The target is a response regulator from Oligoflexus sp.

Target sequence, possibly one domain of the protein: MGRILAVDDSEVILAELQTILKKDGHEVFVAPNGAAGVAMAQQVAPLDVIITDFNMPEMNGVELTQAIKKDSRFSQTSIVMLTTENSTELRKQGLDAGVRVWIVKPVHGESLCKVIGKLLKPKAA

Starting nanobody, numbered sequentially along the chain: QVQLQESGGGLVQAGGSLRLSCAASGNPELLRVMGWYRQAPGKEREFVAAILRSGKAYYADSVKGRFTISRDNAKNTVYLQMNSLKPEDTAVYYCASMGYDYWGQGTQVTVSS

A model of the two together, with the target as the first chain:
């Protein structure tokens, strides 16, 4: 069981992610944009995983990752990009900013849950 | 490139108010989402507030209803109005460009009981 924040400017995508991840036993929070995502993360900390889209108005997913990592409480939070974007340049920018996993849509809910499950396992210090 | 400079910190009694300013200059694409963070002695740095270019604002729960972030896009300045200050608000406050690694030098806010 993990504490997961999903950030996407599509209400349909957020509802779908909530359904998939709650059925897999997780506590799920949502935010409709990057700045709202930063605020929600503060409200619900601690978080194990943040799932974010790349293409969002005003603050994209890479920029959100950098904003989240400015708060030391999220240094161990895994950032998952879930997006249609597949450019090699943007993926490198994401990795440099702290994105742990880059997933190109579409993805089966079962596959997403497997990725999340791996990220929730404790790491040795 | 972006440069950020905070001002307005100081010593204030509990229940009092301060207004912080952050003068920003540089590439406007790097100033779309601005925010304030704070770090109290012996504690980790934490989010306080964010503001979009549109003026839409977001706050940490600990400051909701007491702090107001605003911006003047013509002056490239971001403000944090801090009301009903508590001793636990004592910290160095940093202005930041939230999607990038740009910070001000910080301004000390000290709230005495």
């Amino acid at each position: 069981m993990g504490r997961i924040l999903a950030v996407d400017d599509s209400e349909v995508i957020l509802a779908e992610l909530q359904t998939i991840l709650k059925k897999d036993g997780h506590e799920v929070f949502v935010a409709p944009n990057g700045a709202a995502g930063v605020a929600m993360a503060q409200q619900v900390a601690p978080l194990d995983v943040i799932i974010t889209d790349f293409n969002m108005p005003e603050m994209n997913g890479v920029e959100l990752t950098q904003a989240i990592k400015k708060d030391s409480r999220f240094s161990q939070t895994s950032i998952v990009m879930l997006t249609t974007e597949n450019s090699t340049e943007l993926r490198k920018q994401g990795l440099d900013a702290g994105v742990r996993v880059w997933i190109v849509k579409p993805v089966h809910g079962e596959s997403l849950c497997k990725v999340i499950g791996k990220l929730l396992k404790p790491k040795a210090a | 490139q972006v440069q950020l400079q905070e001002s307005g910190g100081g010593l204030v009694q509990a229940g009092g108010s301060l207004r912080l300013s952050c003068a920003a200059s540089g590439n406007p694409e790097l100033l779309r989402v601005m925010g304030w963070y704070r770090q109290a002695p012996g504690k980790e740095r934490e989010f306080v507030a964010a503001i979009l270019r549109s003026g839409k604002a977001y706050y940490a729960d600990s400051v909701k209803g007491r702090f107001t972030i605003s911006r003047d896009n013509a002056k490239n300045t971001v403000y944090l109005q801090m009301n009903s200050l508590k001793p636990e608000d004592t910290a160095v406050y940093y202005c930041a460009s939230m999607g990038y690694d740009y910070w001000g030098q910080g301004t000390q806010v000290t709230v005495s009981s």

All structures and binding effects here are computed rather than measured, and may be mistaken.

What happens when the starting nanobody takes R32→S in CDR1 and Y58→R in CDR2? The modelled interaction gets much weaker. In the parent, R32 forms a salt bridge with target E63 and hydrogen-bonds to the backbone of target E58. Binder Y58 hydrogen-bonds to target N33 and lies against A35, A36 and A39. The mutant cannot be placed reliably, and losing either the charge or the ring could be responsible.

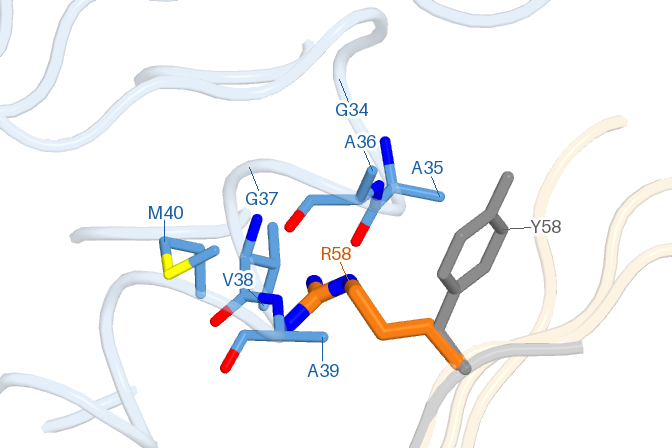
Y58→R is overlaid on the parent's pose near target A35, A36 and A39, with the old side chain gray, the new one orange and target residues blue. Each close-up shows one of several predicted models, with close polar atoms joined by dashes; the description keeps to bonds found in a majority of the models.

How do the CDR2 edits L52→Y and Y58→N fare together? They are predicted to impair binding. Binder L52 rests against target E58 in the parent, but the mutant's contacts are uncertain. Tyrosine may be too bulky there, or asparagine too small and polar to cover the target's alanines as Y58 does.

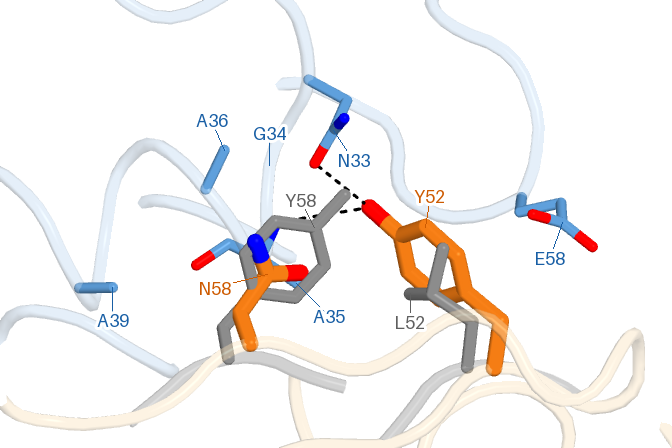
L52→Y and Y58→N appear with target N33, A35, A36, A39 and E58.

What does V33→T do in CDR1? This mutant outperforms the parent in silico and takes its place. Threonine has nearly valine's shape and keeps the contact with target M59, while its hydroxyl adds a hydrogen bond to the backbone of target E58. That added bond probably helps, as may a new one from the backbone of binder F47 to target Q42.

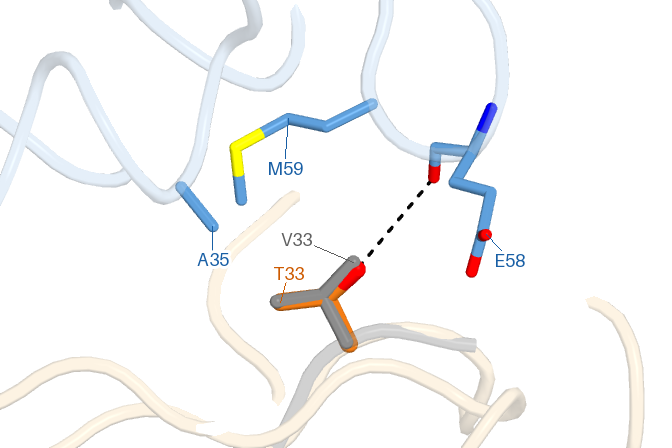
V33→T is shown beside target A35, E58 and M59.

With T33 in place, what comes of G99→Y in CDR3? It is predicted to be very harmful. The glycine only grazes target E63 and Q66, and no dependable arrangement emerges with tyrosine. The loop may need glycine's small size or its unusual backbone freedom.

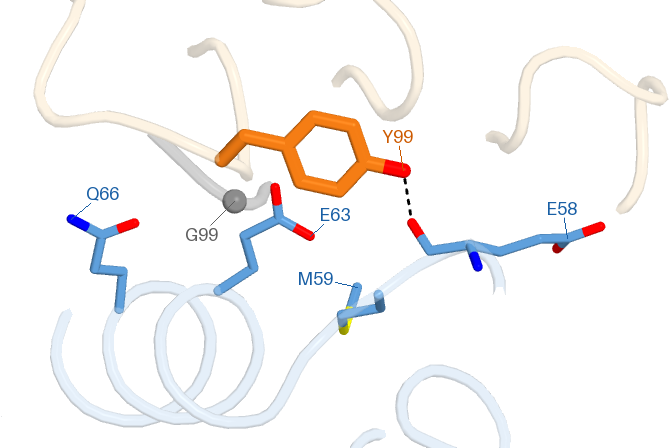
G99→Y is drawn with target E58, M59, E63 and Q66.

What if Y58→D is paired with the CDR3 edit Y100→T? Predicted binding falls sharply. In the parent, Y58 contacts target N33, A35 and A36, while Y100 hydrogen-bonds to target E63 through its side chain and to K70 through its backbone. Replacing two rings with short polar groups plausibly removes useful surface, but the mutant's placement is unclear and the effects cannot be separated.

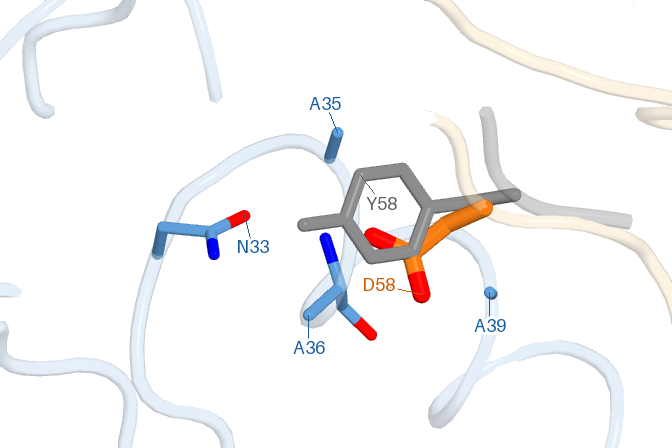
Y58→D appears with target N33, A35, A36 and A39.

How does the parent respond to R32→K with L52→E? The modelled interaction gets stronger, and both edits carry forward. Binder K32 keeps the salt bridge to target E63, and also lies against target E58 and hydrogen-bonds to its backbone. Binder E52 touches target A35 and E58, just as leucine does.

Nearby, binder T33 trades its bond to the backbone of target E58 for bonds to that side chain, which the backbone of binder R53 now reaches too. The bond from binder F47 to target Q42 is lost. A better polar network around target E58 may explain the gain, though neither edit can be credited alone.

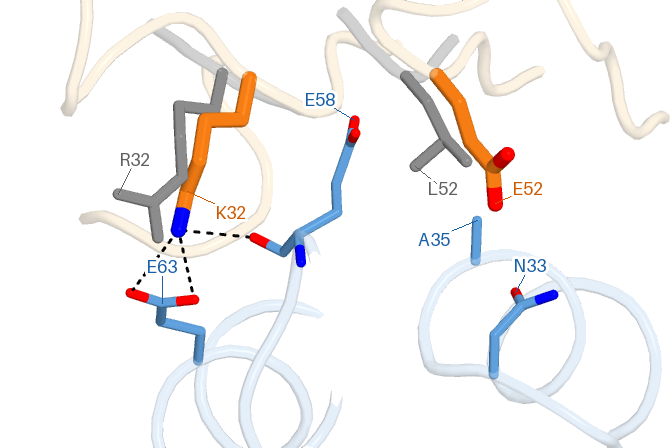
R32→K and L52→E are shown among target N33, A35, E58 and E63.

What follows from S97→D and M98→F in CDR3? The mutant underperforms badly in silico. Binder S97 hardly meets target K70, whereas M98 nestles against target V38 and A67 and shares a backbone hydrogen bond with A67. The new contacts cannot be trusted, but a rigid ring may not fit where flexible methionine does, or aspartate may disturb the loop.

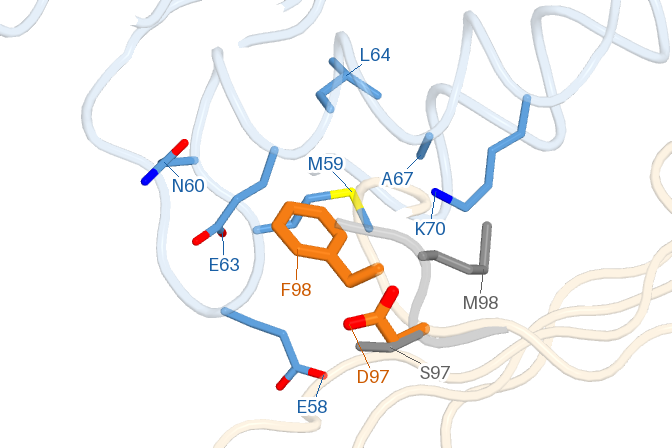
S97→D and M98→F are overlaid on the parent's pose near target M59, E63, A67 and K70.

What does reversing a charge with E52→K achieve? It is predicted to be harmful, so the binder keeps E52. Both side chains lie against target A35 and E58. Lysine might seem the natural partner for that acidic neighbour, and the contacts do not explain why it does worse.

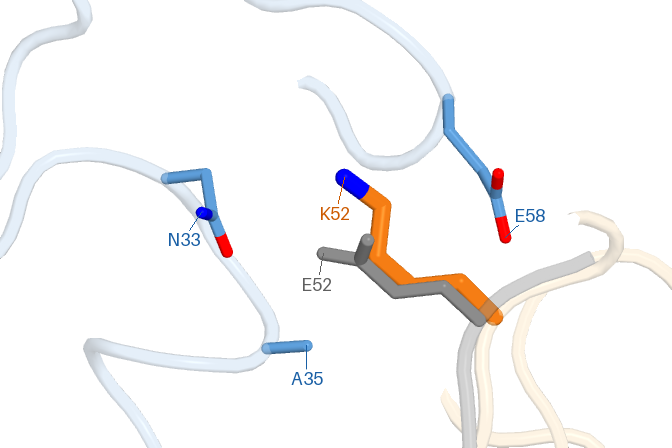
E52→K is drawn beside target N33, A35 and E58.

How does Y100→R compare with the parent? The modelled interaction is far weaker. The tyrosine leans on target E63 and hydrogen-bonds to it, while its backbone bonds to target K70. Arginine could in principle pair with that glutamate, yet no convincing complex forms, suggesting that a ring suits this spot better than a positive charge.

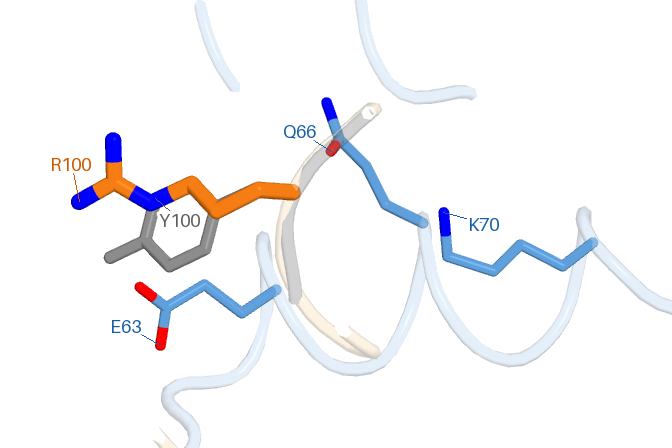
Y100→R appears with target E63, Q66 and K70.

What is the effect of S97→L alone? It is predicted to impair binding severely. Serine makes only glancing contact with target K70, and the mutant has no well-defined position on the target. Direct contacts explain little, so leucine may instead crowd the base of CDR3.

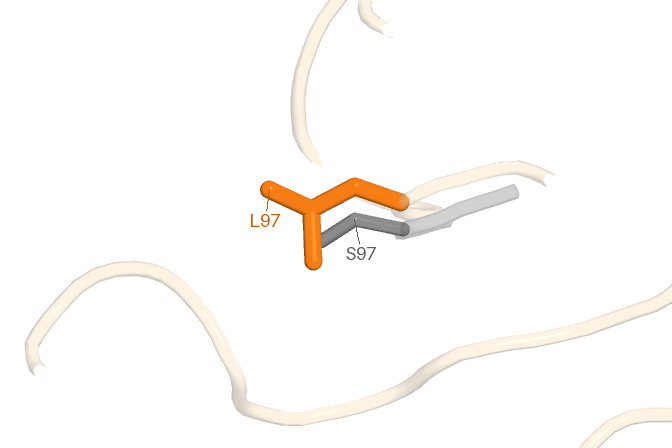
S97→L is shown with no target residue close enough to draw.

And S97→I? This mutant also falls far behind the parent in silico, again without a reliable placement. Isoleucine branches closer to the backbone than leucine, but both are bulky and lack a hydroxyl. Together with the aspartate mutant, they fit the idea that small serine supports the loop's shape.

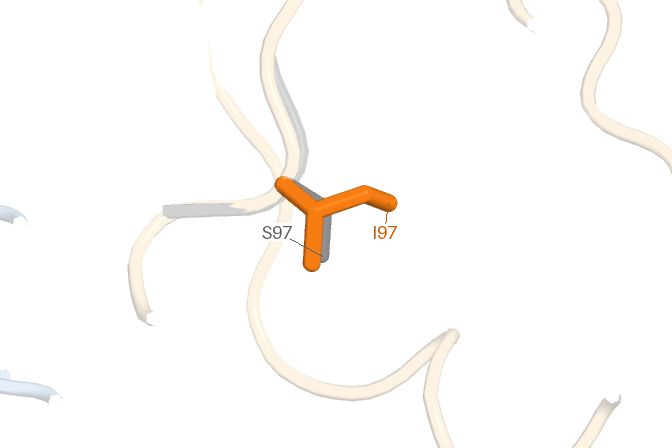
S97→I is shown without target residues, as none lies near enough.

What happens with Y100→F? It is predicted to improve binding, and the mutant becomes the parent. Phenylalanine gives up the hydrogen bond to target E63 but still rests against it and keeps the backbone bond to target K70. Elsewhere, binder R53 gains a salt bridge with target E58, which may contribute. Given the arginine and threonine mutants, the ring appears to be the useful part at binder position 100.

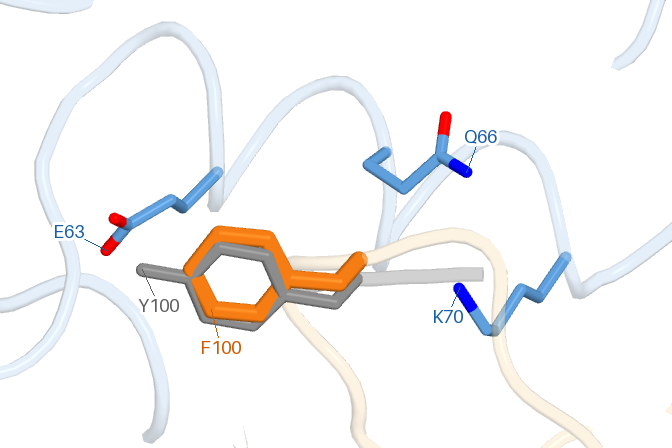
Y100→F is drawn with target E63, Q66 and K70.

How does this parent take D101→L in CDR3? The modelled interaction weakens greatly. Aspartate only brushes target Q66 and K70, and leucine's contacts are unresolved. The negative charge might complement that lysine from a distance or help organize the loop, although the contacts establish neither.

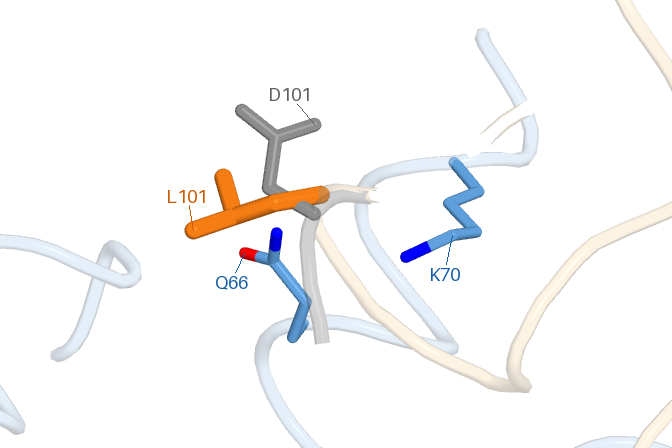
D101→L is overlaid on the parent's pose beside target Q66 and K70.

What about Y58→F? The edit is predicted to be very harmful. In the current parent, Y58 covers target A35 and A36 but no longer hydrogen-bonds to N33. Phenylalanine should be able to pack similarly, yet the mutant finds no credible fit. The contacts leave this need for the hydroxyl unexplained, and the same swap evidently need not act alike at two positions.

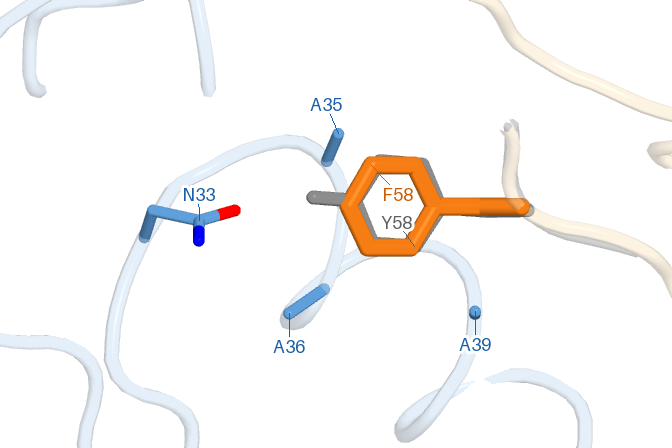
Y58→F appears beside target N33, A35, A36 and A39.

Where does Y59→W in CDR2 lead when combined with D101→S? The mutant underperforms by a wide margin in silico. Both parent residues are peripheral, Y59 near target A39 and Q42, and D101 near target Q66 and K70. The mutant's arrangement is uncertain. Losing the aspartate may again be costly, but the larger tryptophan could also be at fault.

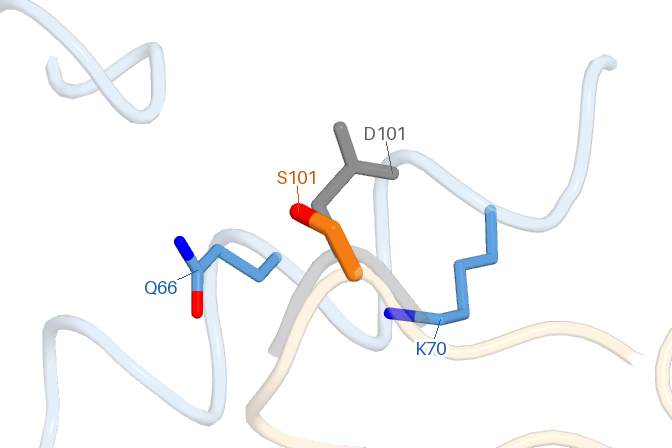
D101→S is shown with target Q66 and K70.

What does G99→A do? Predicted binding is much weaker. Glycine has scant contact with target E63 and Q66, yet adding just a methyl group leaves the complex poorly defined. Since alanine and tyrosine both fare badly, the loop may adopt a turn or a tight fit that only glycine allows.

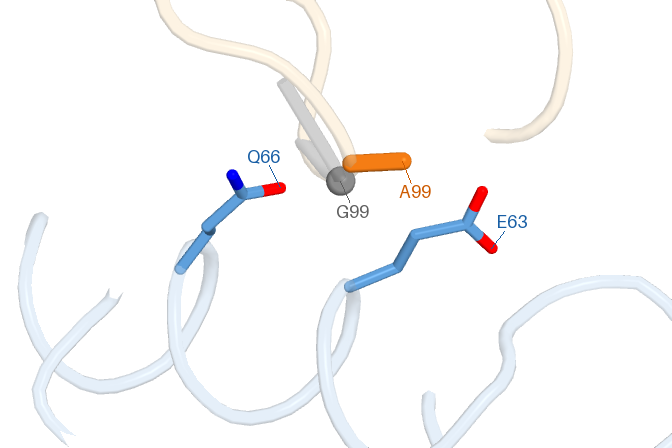
G99→A is drawn beside target E63 and Q66.

How does T33→K fare? It is predicted to impair binding heavily. Threonine sits against target M59 and hydrogen-bonds to target E58 through both its backbone and its hydroxyl. The mutant gives no trustworthy contacts, but lysine is probably too long for a place that accommodates valine and threonine, despite the nearby negative charge.

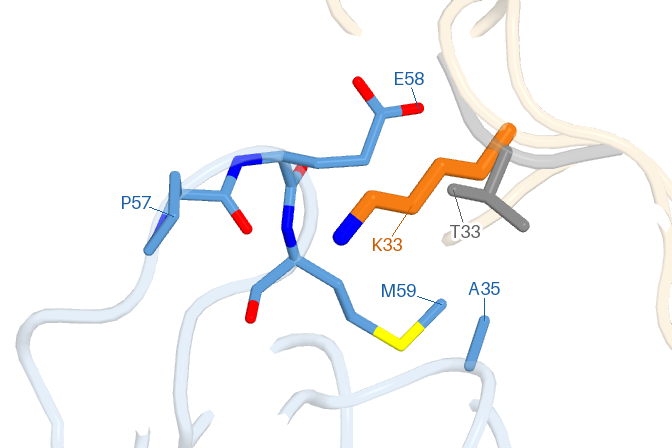
T33→K is overlaid on the parent's pose near target A35, P57, E58 and M59.

What results from Y59→R? The modelled interaction gets far weaker. The tyrosine merely skims target A39 and Q42, so its contacts do not account for the loss of a clear binding geometry. Its ring may support the nanobody's own structure around CDR2.

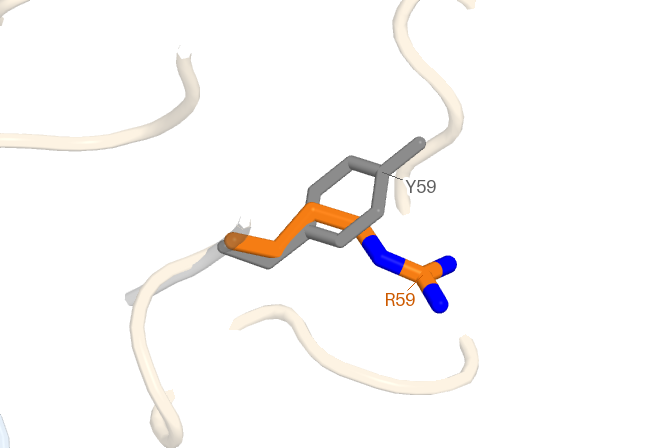
Y59→R is shown with no target residue within drawing range.

And Y59→F? It is predicted to be harmless, performing about like the parent, which is retained. Phenylalanine keeps the faint contact with target A39 and loses the one with Q42. The hydroxyl seems dispensable, and a ring of this size may be what the position needs.

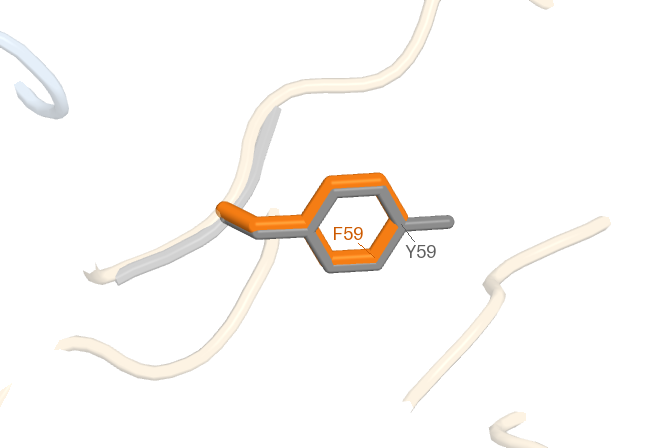
Y59→F appears without target residues, none being close enough to draw.

The best design carries R32→K, V33→T, L52→E and Y100→F. It far outperforms the starting nanobody in silico, and its interface is predicted with confidence.

Final sequence: QVQLQESGGGLVQAGGSLRLSCAASGNPELLKTMGWYRQAPGKEREFVAAIERSGKAYYADSVKGRFTISRDNAKNTVYLQMNSLKPEDTAVYYCASMGFDYWGQGTQVTVSS

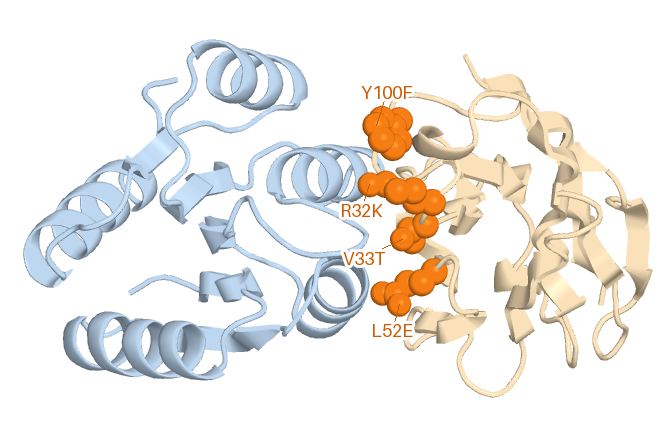
The final complex shows the target in pale blue and the binder in pale orange, with side chains that differ from the start as orange spheres.

The predictions favor a binder that surrounds target E58 with hydrogen bonds and pairs both it and target E63 with positive charges. On the binder, that means a compact threonine at 33, arginine at 53, and lysine at 32 together with glutamate at 52. They also favor binder Y58 over target A35 and A36, binder F100 against target E63, and binder M98 against target V38 and A67, though M98 is never edited alone. The unedited framework supplies much of the remaining interface: binder Y37, R45 and W103 meet target K70, and binder F47 covers target V38, A39 and Q42.

The predictions argue against enlarging binder S97 or G99, replacing D101, removing the hydroxyl of Y58 or losing the ring at 59, even where direct contact is slight. They also discourage adding positive charge merely because a target glutamate is near, since lysine at binder position 33 or 52 and arginine at 100 all weaken the modelled interaction.